The target is a bacterial ferrous iron transporter FeoA-like domain-containing protein, and the binder is a nanobody.

Target sequence: MPITDLTHMKSGESGIVTDLRGGHGMLRRLDALGIRYGARLTKVSGQFMRGPVIVRVGTMQVAIGFGMARHVFVEIERIRAPGIDK

Starting nanobody: EVQVVESGGGLVQPGGSLRLSCAASGFSSSFIISAMAWYRQAPGNQHERVAIIFKNGITTYRDSVKGRFTISRDNAKNTGYLQMNSLKSEDTAVYYCATLIRPRTNRSRPEKYWGQGTQVTVSS

Predicted starting complex, target first:
């Protein structure tokens, strides 16, 4: 299953947060949005260039600035994965 | 080169316990393990994730093992553990450790490394 940051997720992809990079303050801000280790999220829409990334976390949609989004890493989950990890 | 080595598998009766270990090595202190996970595969089946533990200590479990299995990690030793209690025949599988390893300071995505597996057999 591939791992990518939120800015490189495709619209409609879902996954589990596997890594978060940033100082204490950034991690607190992400946690307040429900973005924490082990959280499931879905990329709702593509972003323009370096615009906000829109994701669904639980029942909420949240907008995450590009700079913050590039520090959130997700392992992509699918209903049926097309292949086994190498 | 990164190496991941599982140990602790074996044959056990239903209701018994085993403790699996996963040791990761072959990377400098400029790298960290962002997550460790256990997967299992029974013959003829696809891999399934059993448990994952993140570097901040948060864990997730497959529903079928919640309350019976406990994942933990020792970051100083780059080693993870899966305590498996109340084992059932359906837990019979080869268990694989996966480690997600990345540099401490840059944005490179974590890379996943697999062990070669350890057999767990639950049989009367």
């Amino acid at each position: 299953m591939p791992i990518t940051d939120l800015t490189h997720m495709k619209s409609g992809e879902s996954g589990i947060v596997t890594d978060l990079r940033g100082g204490h303050g950034m991690l607190r801000r992400l946690d307040a949005l429900g973005i924490r280790y082990g959280a499931r999220l879905t990329k709702v829409s593509g972003q323009f260039m370096r615009g906000p990334v829109i994701v669904r976390v639980g029942t909420m949609q949240v907008a995450i600035g590009f700079g913050m989004a590039r520090h959130v890493f997700v392992e992509i989950e699918r209903i049926r994965a097309p292949g086994i990890d190498k | 080169e990164v190496q991941v080595v599982e140990s602790g598998g074996g044959l056990v009766q239903p209701g018994g316990s085993l403790r699996l270990s996963c040791a990761a090595s072959g990377f400098s202190s400029s790298f960290i393990i962002s997550a460790m996970a256990w997967y299992r595969q029974a013959p003829g089946n696809q891999h399934e994730r059993v448990a994952i533990i993140f570097k901040n200590g948060i864990t997730t479990y497959r529903d079928s093992v919640k309350g019976r299995f406990t994942i933990s990690r020792d970051n100083a030793k780059n080693t993870g553990y899966l305590q498996m209690n109340s084992l059932k025949s359906e837990d019979t599988a080869v268990y694989y450790c996966a480690t997600l390893i990345r540099p401490r300071t840059n944005r490179s995505r974590p890379e996943k490394y697999w062990g070669q597996g350890t057999q767990v057999t639950v049989s009367s």

The site spans the target's strand residues I3, T18, D19, G38, F73 and E75, loop residues R21 and Y37, and R70 in a helix. The nanobody's CDR2 sits around target Y37, while CDR3 covers most of the rest. Numbering is sequential along each chain. All structures are models, and each mutation's effect on binding is computed, not measured.

## Variant 1: N106G

In CDR3, N106 makes a backbone hydrogen bond to target R21. Replacing it with glycine is predicted to be helpful, and N106G is carried forward. The bond needs no side chain and survives. The contacts do not explain the gain, though glycine may ease the loop's geometry.

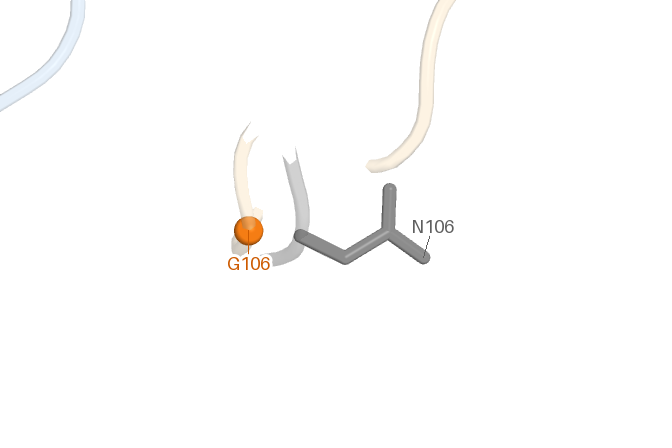
N106G, with no target residue near enough to draw; close-ups show old side chains in gray, new ones in orange and target residues in blue. Dashes in these pictures mark polar contacts in a single prediction; the description keeps to bonds found in a majority of the models.

## Variant 2: P110V

P110 in CDR3 rests against target I3 and F73. With valine here, predicted affinity is far lower, so proline stays. The nanobody cannot be placed reliably, perhaps because it needs the proline ring to shape the loop.

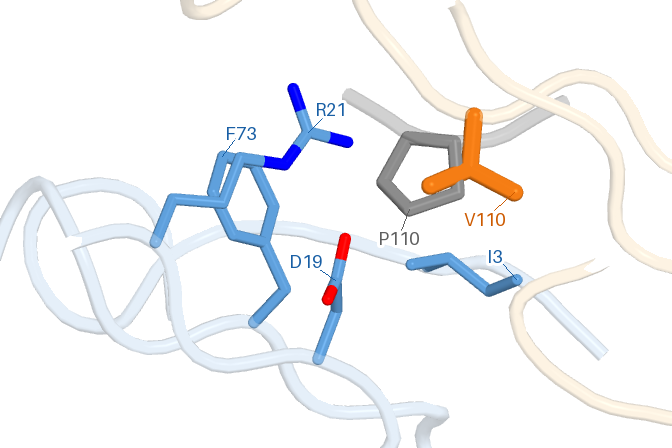
P110V with target I3, D19, R21 and F73.

## Variant 3: S34T/R107D

S34 in CDR1 touches target D19, and R107 in CDR3 lies against the similarly charged target R70. The pair of mutations is predicted to be harmless but offers no advantage, and is not kept. T34 still touches D19, while D107 forms a salt bridge with R70 and a backbone hydrogen bond to target R21. Either charge pairing adds little here or the mutations offset each other.

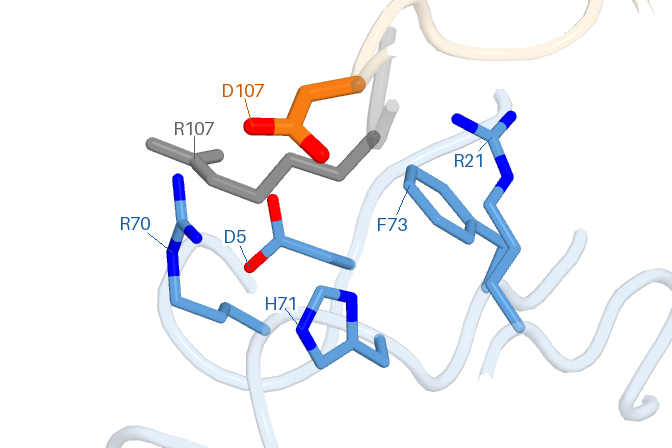
R107D with target D5, R21, R70, H71 and F73.

## Variant 4: R102L

R102 in CDR3 forms a salt bridge with target D19 and leans on target R21 despite their shared charge. The modelled interface deteriorates sharply with leucine, which is dropped. No dependable binding arrangement emerges; losing the partner for D19 probably contributes.

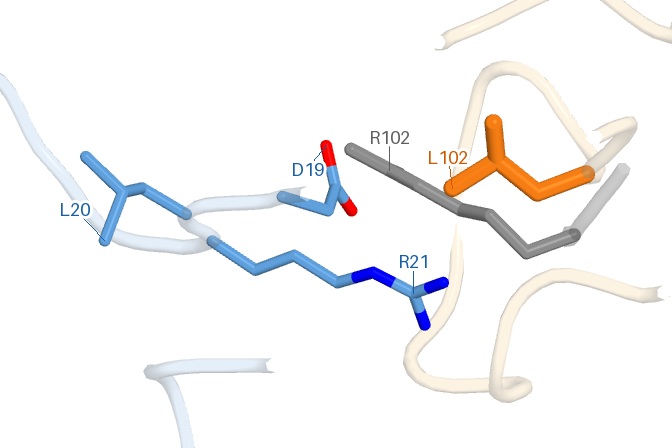
R102L with target D19, L20 and R21.

## Variant 5: R107I

This mutation swaps the CDR3 arginine beside target R70 for isoleucine. Predicted affinity is higher, and R107I joins the best design so far. I107 contacts target R21, R70 and H71. A compact hydrophobic group plausibly fits against the carbon portions of these side chains while removing the repulsion.

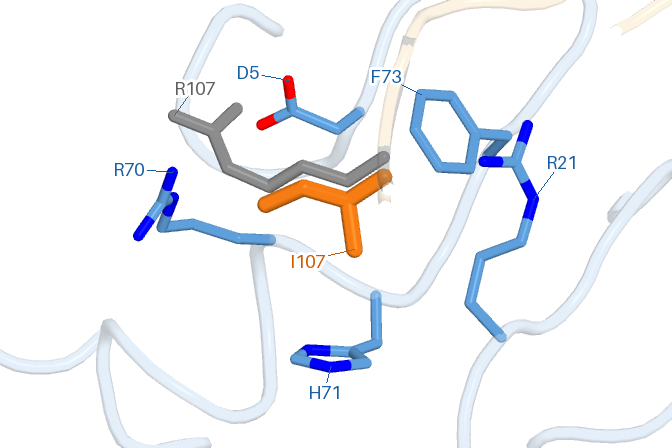
R107I with target D5, R21, R70, H71 and F73.

## Variant 6: R109Y/K112F

Two CDR3 residues become aromatic: R109, which touches target I3 and F73, and K112, which forms a salt bridge with target E75. The combination is predicted to be very harmful and is discarded. Y109 gains hydrogen bonds to target D5 and H8, and F112 meets I3 and E75. However, the salt bridge disappears, and binder I107 loses target R21 and R70. The rings may displace the loop, but neither can be blamed individually.

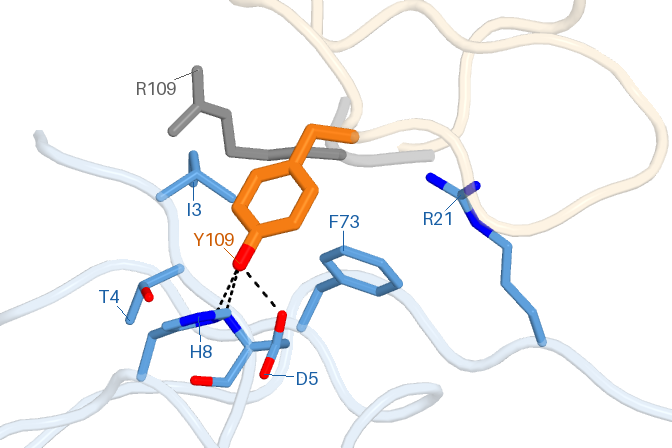
R109Y with target I3, T4, D5, H8, R21 and F73.

## Variant 7: P110I

Isoleucine now replaces the CDR3 proline that sits on target I3 and F73. Predicted affinity falls steeply, and P110 remains. As with valine, the binding position is uncertain, suggesting that a branched hydrophobic side chain cannot stand in for proline's shape and rigidity.

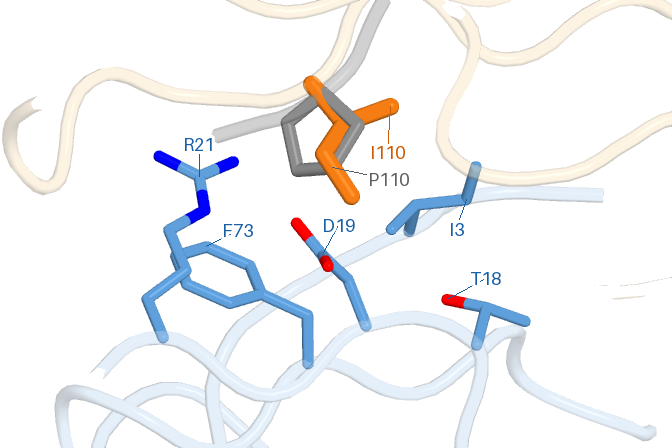
P110I with target I3, T18, D19, R21 and F73.

## Variant 8: I107Y

Binder I107, nestled among target R21, R70 and H71, becomes tyrosine. The modelled interface deteriorates, so isoleucine is retained. Y107 touches H71 and hydrogen-bonds to it but leaves both arginines. The ring probably fits this spot less well, and one new bond does not appear to compensate.

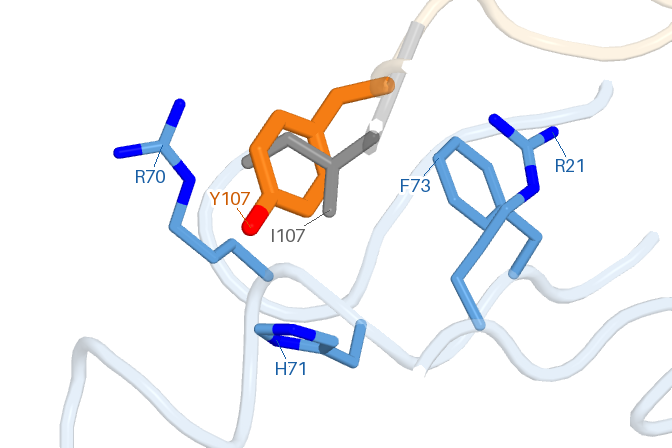
I107Y with target R21, R70, H71 and F73.

## Variant 9: R102K

Lysine preserves the positive charge of binder R102, which pairs with target D19 and touches target R21. Predicted affinity is much lower, and the mutation is set aside. There is no trustworthy model of the new contacts. Charge alone seems insufficient, so arginine's reach or flat guanidinium group may matter.

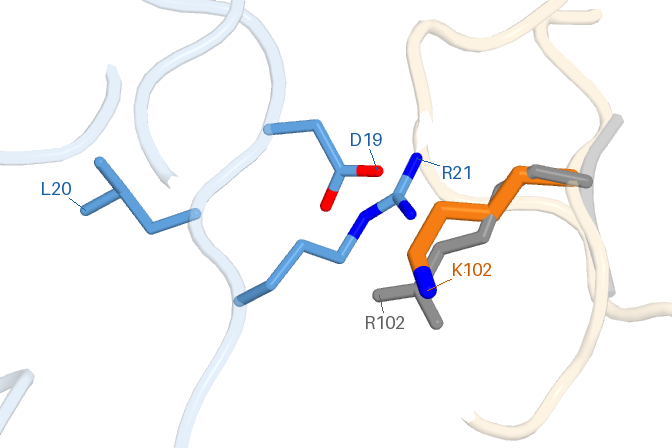
R102K, overlaid on the earlier design's pose, with target D19, L20 and R21.

## Variant 10: K112R

K112, the CDR3 partner of target E75, becomes arginine. Predicted affinity is essentially unchanged, and lysine stays. R112 keeps the salt bridge, touches target M1 and I3, and hydrogen-bonds to the M1 backbone. Either positive residue appears adequate, with little value in the extra contacts.

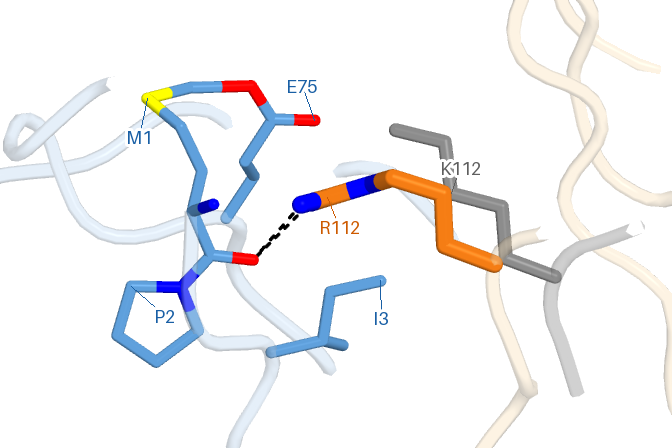
K112R with target M1, P2, I3 and E75.

## Variant 11: F54L

F54 in CDR2 covers target T18, Y37 and G38. Leucine is predicted to be harmful and is not adopted. L54 retains T18 and Y37 but misses G38, while binder L100 and R109 lose touch with target T18 and I3, respectively. Leucine's branched shape may seat poorly on this surface.

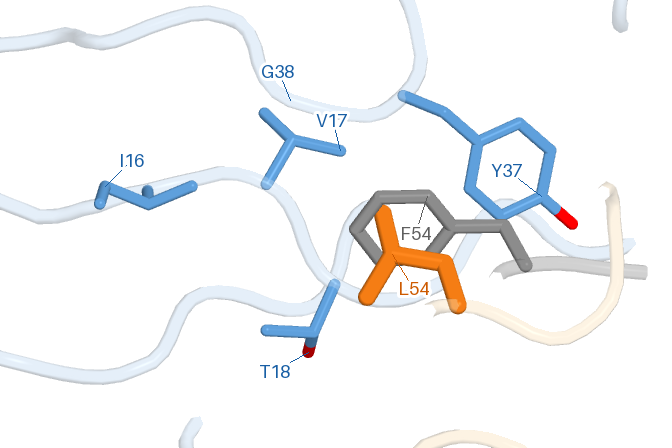
F54L with target I16, V17, T18, Y37 and G38.

## Variant 12: R102G

Glycine removes the CDR3 side chain that engages target D19 and R21. Predicted affinity is lower, though the drop is smaller than with leucine or lysine, and R102 is kept. G102 only grazes R21, but binder P103 now contacts it, and binder K55 forms a salt bridge with D19. This rearrangement may soften the loss.

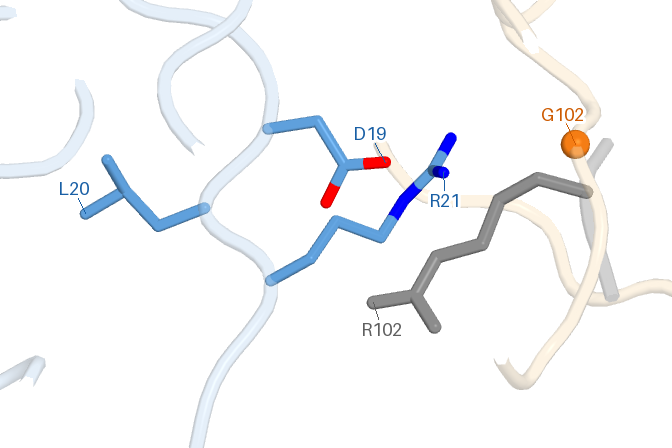
R102G with target D19, L20 and R21.

## Variant 13: R109L

Leucine replaces R109 in CDR3, which lies along target I3 and F73. The mutation is predicted to be harmless, without a gain, and is not carried forward. L109 contacts target T4 and F73, suggesting that nonpolar contact can serve here without a charge.

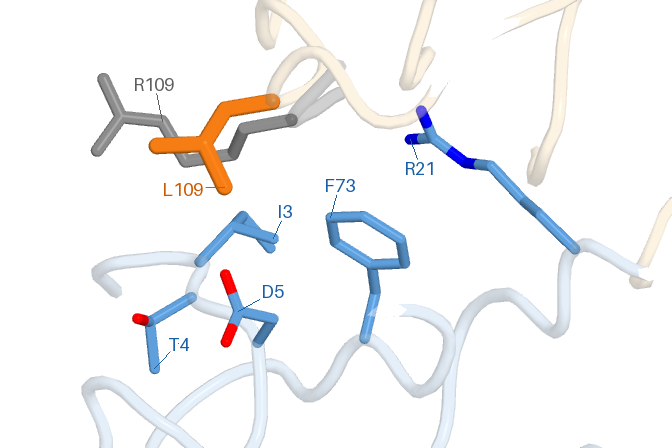
R109L with target I3, T4, D5, R21 and F73.

## Variant 14: K55I

In the best design so far, K55 of CDR2 only brushes target Y37. The modelled interface improves with isoleucine, and K55I is kept. I55 settles against Y37, whose aromatic ring probably suits a hydrophobic neighbor better than a flexible, charged one.

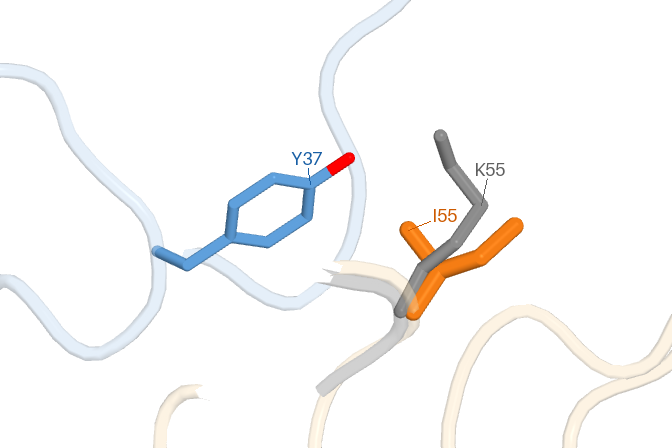
K55I with target Y37.

## Variant 15: N56V

The next CDR2 residue, N56, also contacts target Y37. Valine lowers predicted affinity, so asparagine remains. V56 still touches Y37, leaving the loss unexplained by contacts. Asparagine may better suit the backbone shape of this loop.

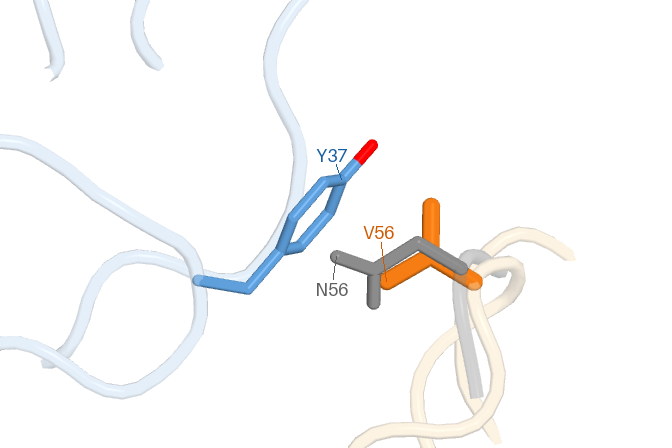
N56V with target Y37.

## Variant 16: F54M/T60V

Both mutations are in CDR2, where F54 touches target T18, Y37 and G38, and T60 has only marginal contact with G38. Predicted affinity is higher, and both are kept. M54 holds T18 and Y37, and V60 reaches target I16. Elsewhere, binder R49 gains a salt bridge with target E77, and binder I58 meets Y37.

Like leucine, methionine gives up G38, so that contact seems dispensable. A flexible residue at 54 and a more hydrophobic one at 60 may seat the loop better, but their contributions cannot be separated.

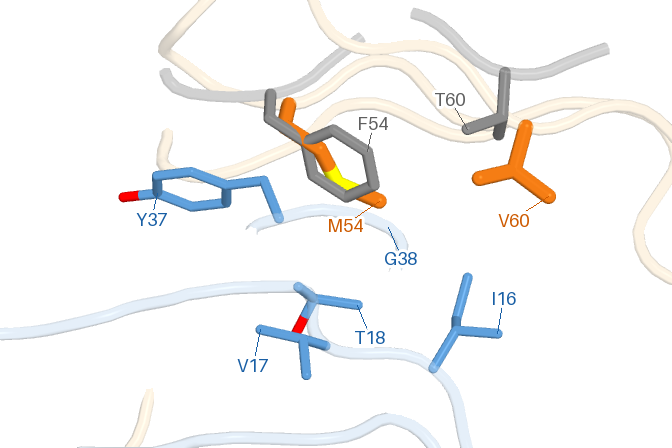
F54M/T60V with target I16, V17, T18, Y37 and G38.

## The best design overall

The best design carries F54M/K55I/T60V/N106G/R107I. Its predicted affinity is far higher than that of the starting nanobody, and its interface is modelled with confidence.

Final sequence: EVQVVESGGGLVQPGGSLRLSCAASGFSSSFIISAMAWYRQAPGNQHERVAIIMINGITVYRDSVKGRFTISRDNAKNTGYLQMNSLKSEDTAVYYCATLIRPRTGISRPEKYWGQGTQVTVSS

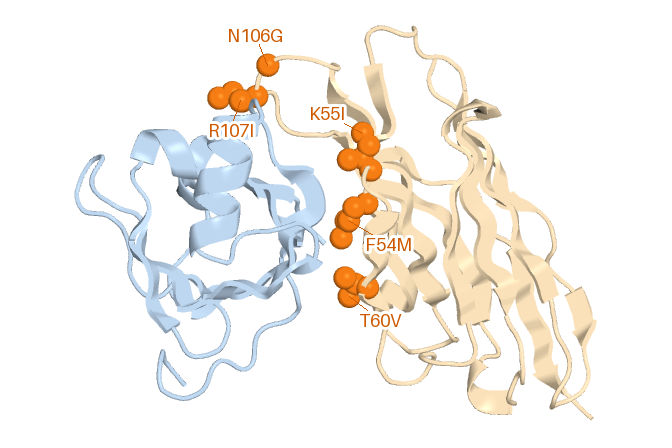
The whole final complex, with the target in pale blue, the binder in pale orange and side chains that differ from the start as orange spheres.

## What this target wants from a binder

In CDR3, the predictions favor arginine at 102, facing target D19, and proline at 110, against target F73. Every replacement tried at these positions is predicted to be harmful. They also favor glycine at 106 and a compact hydrophobic isoleucine at 107, among target R21, R70 and H71. Binder position 109 accepts arginine or leucine, and 112 accepts lysine or arginine opposite target E75.

In CDR2, the predictions favor nonpolar contact with target Y37, T18 and I16, supplied by I55 and the M54/V60 pair, with asparagine retained at 56. They disfavor leucine at binder position 54, valine at 56, tyrosine at 107 and the aromatic pair Y109/F112, even where these bring new hydrogen bonds.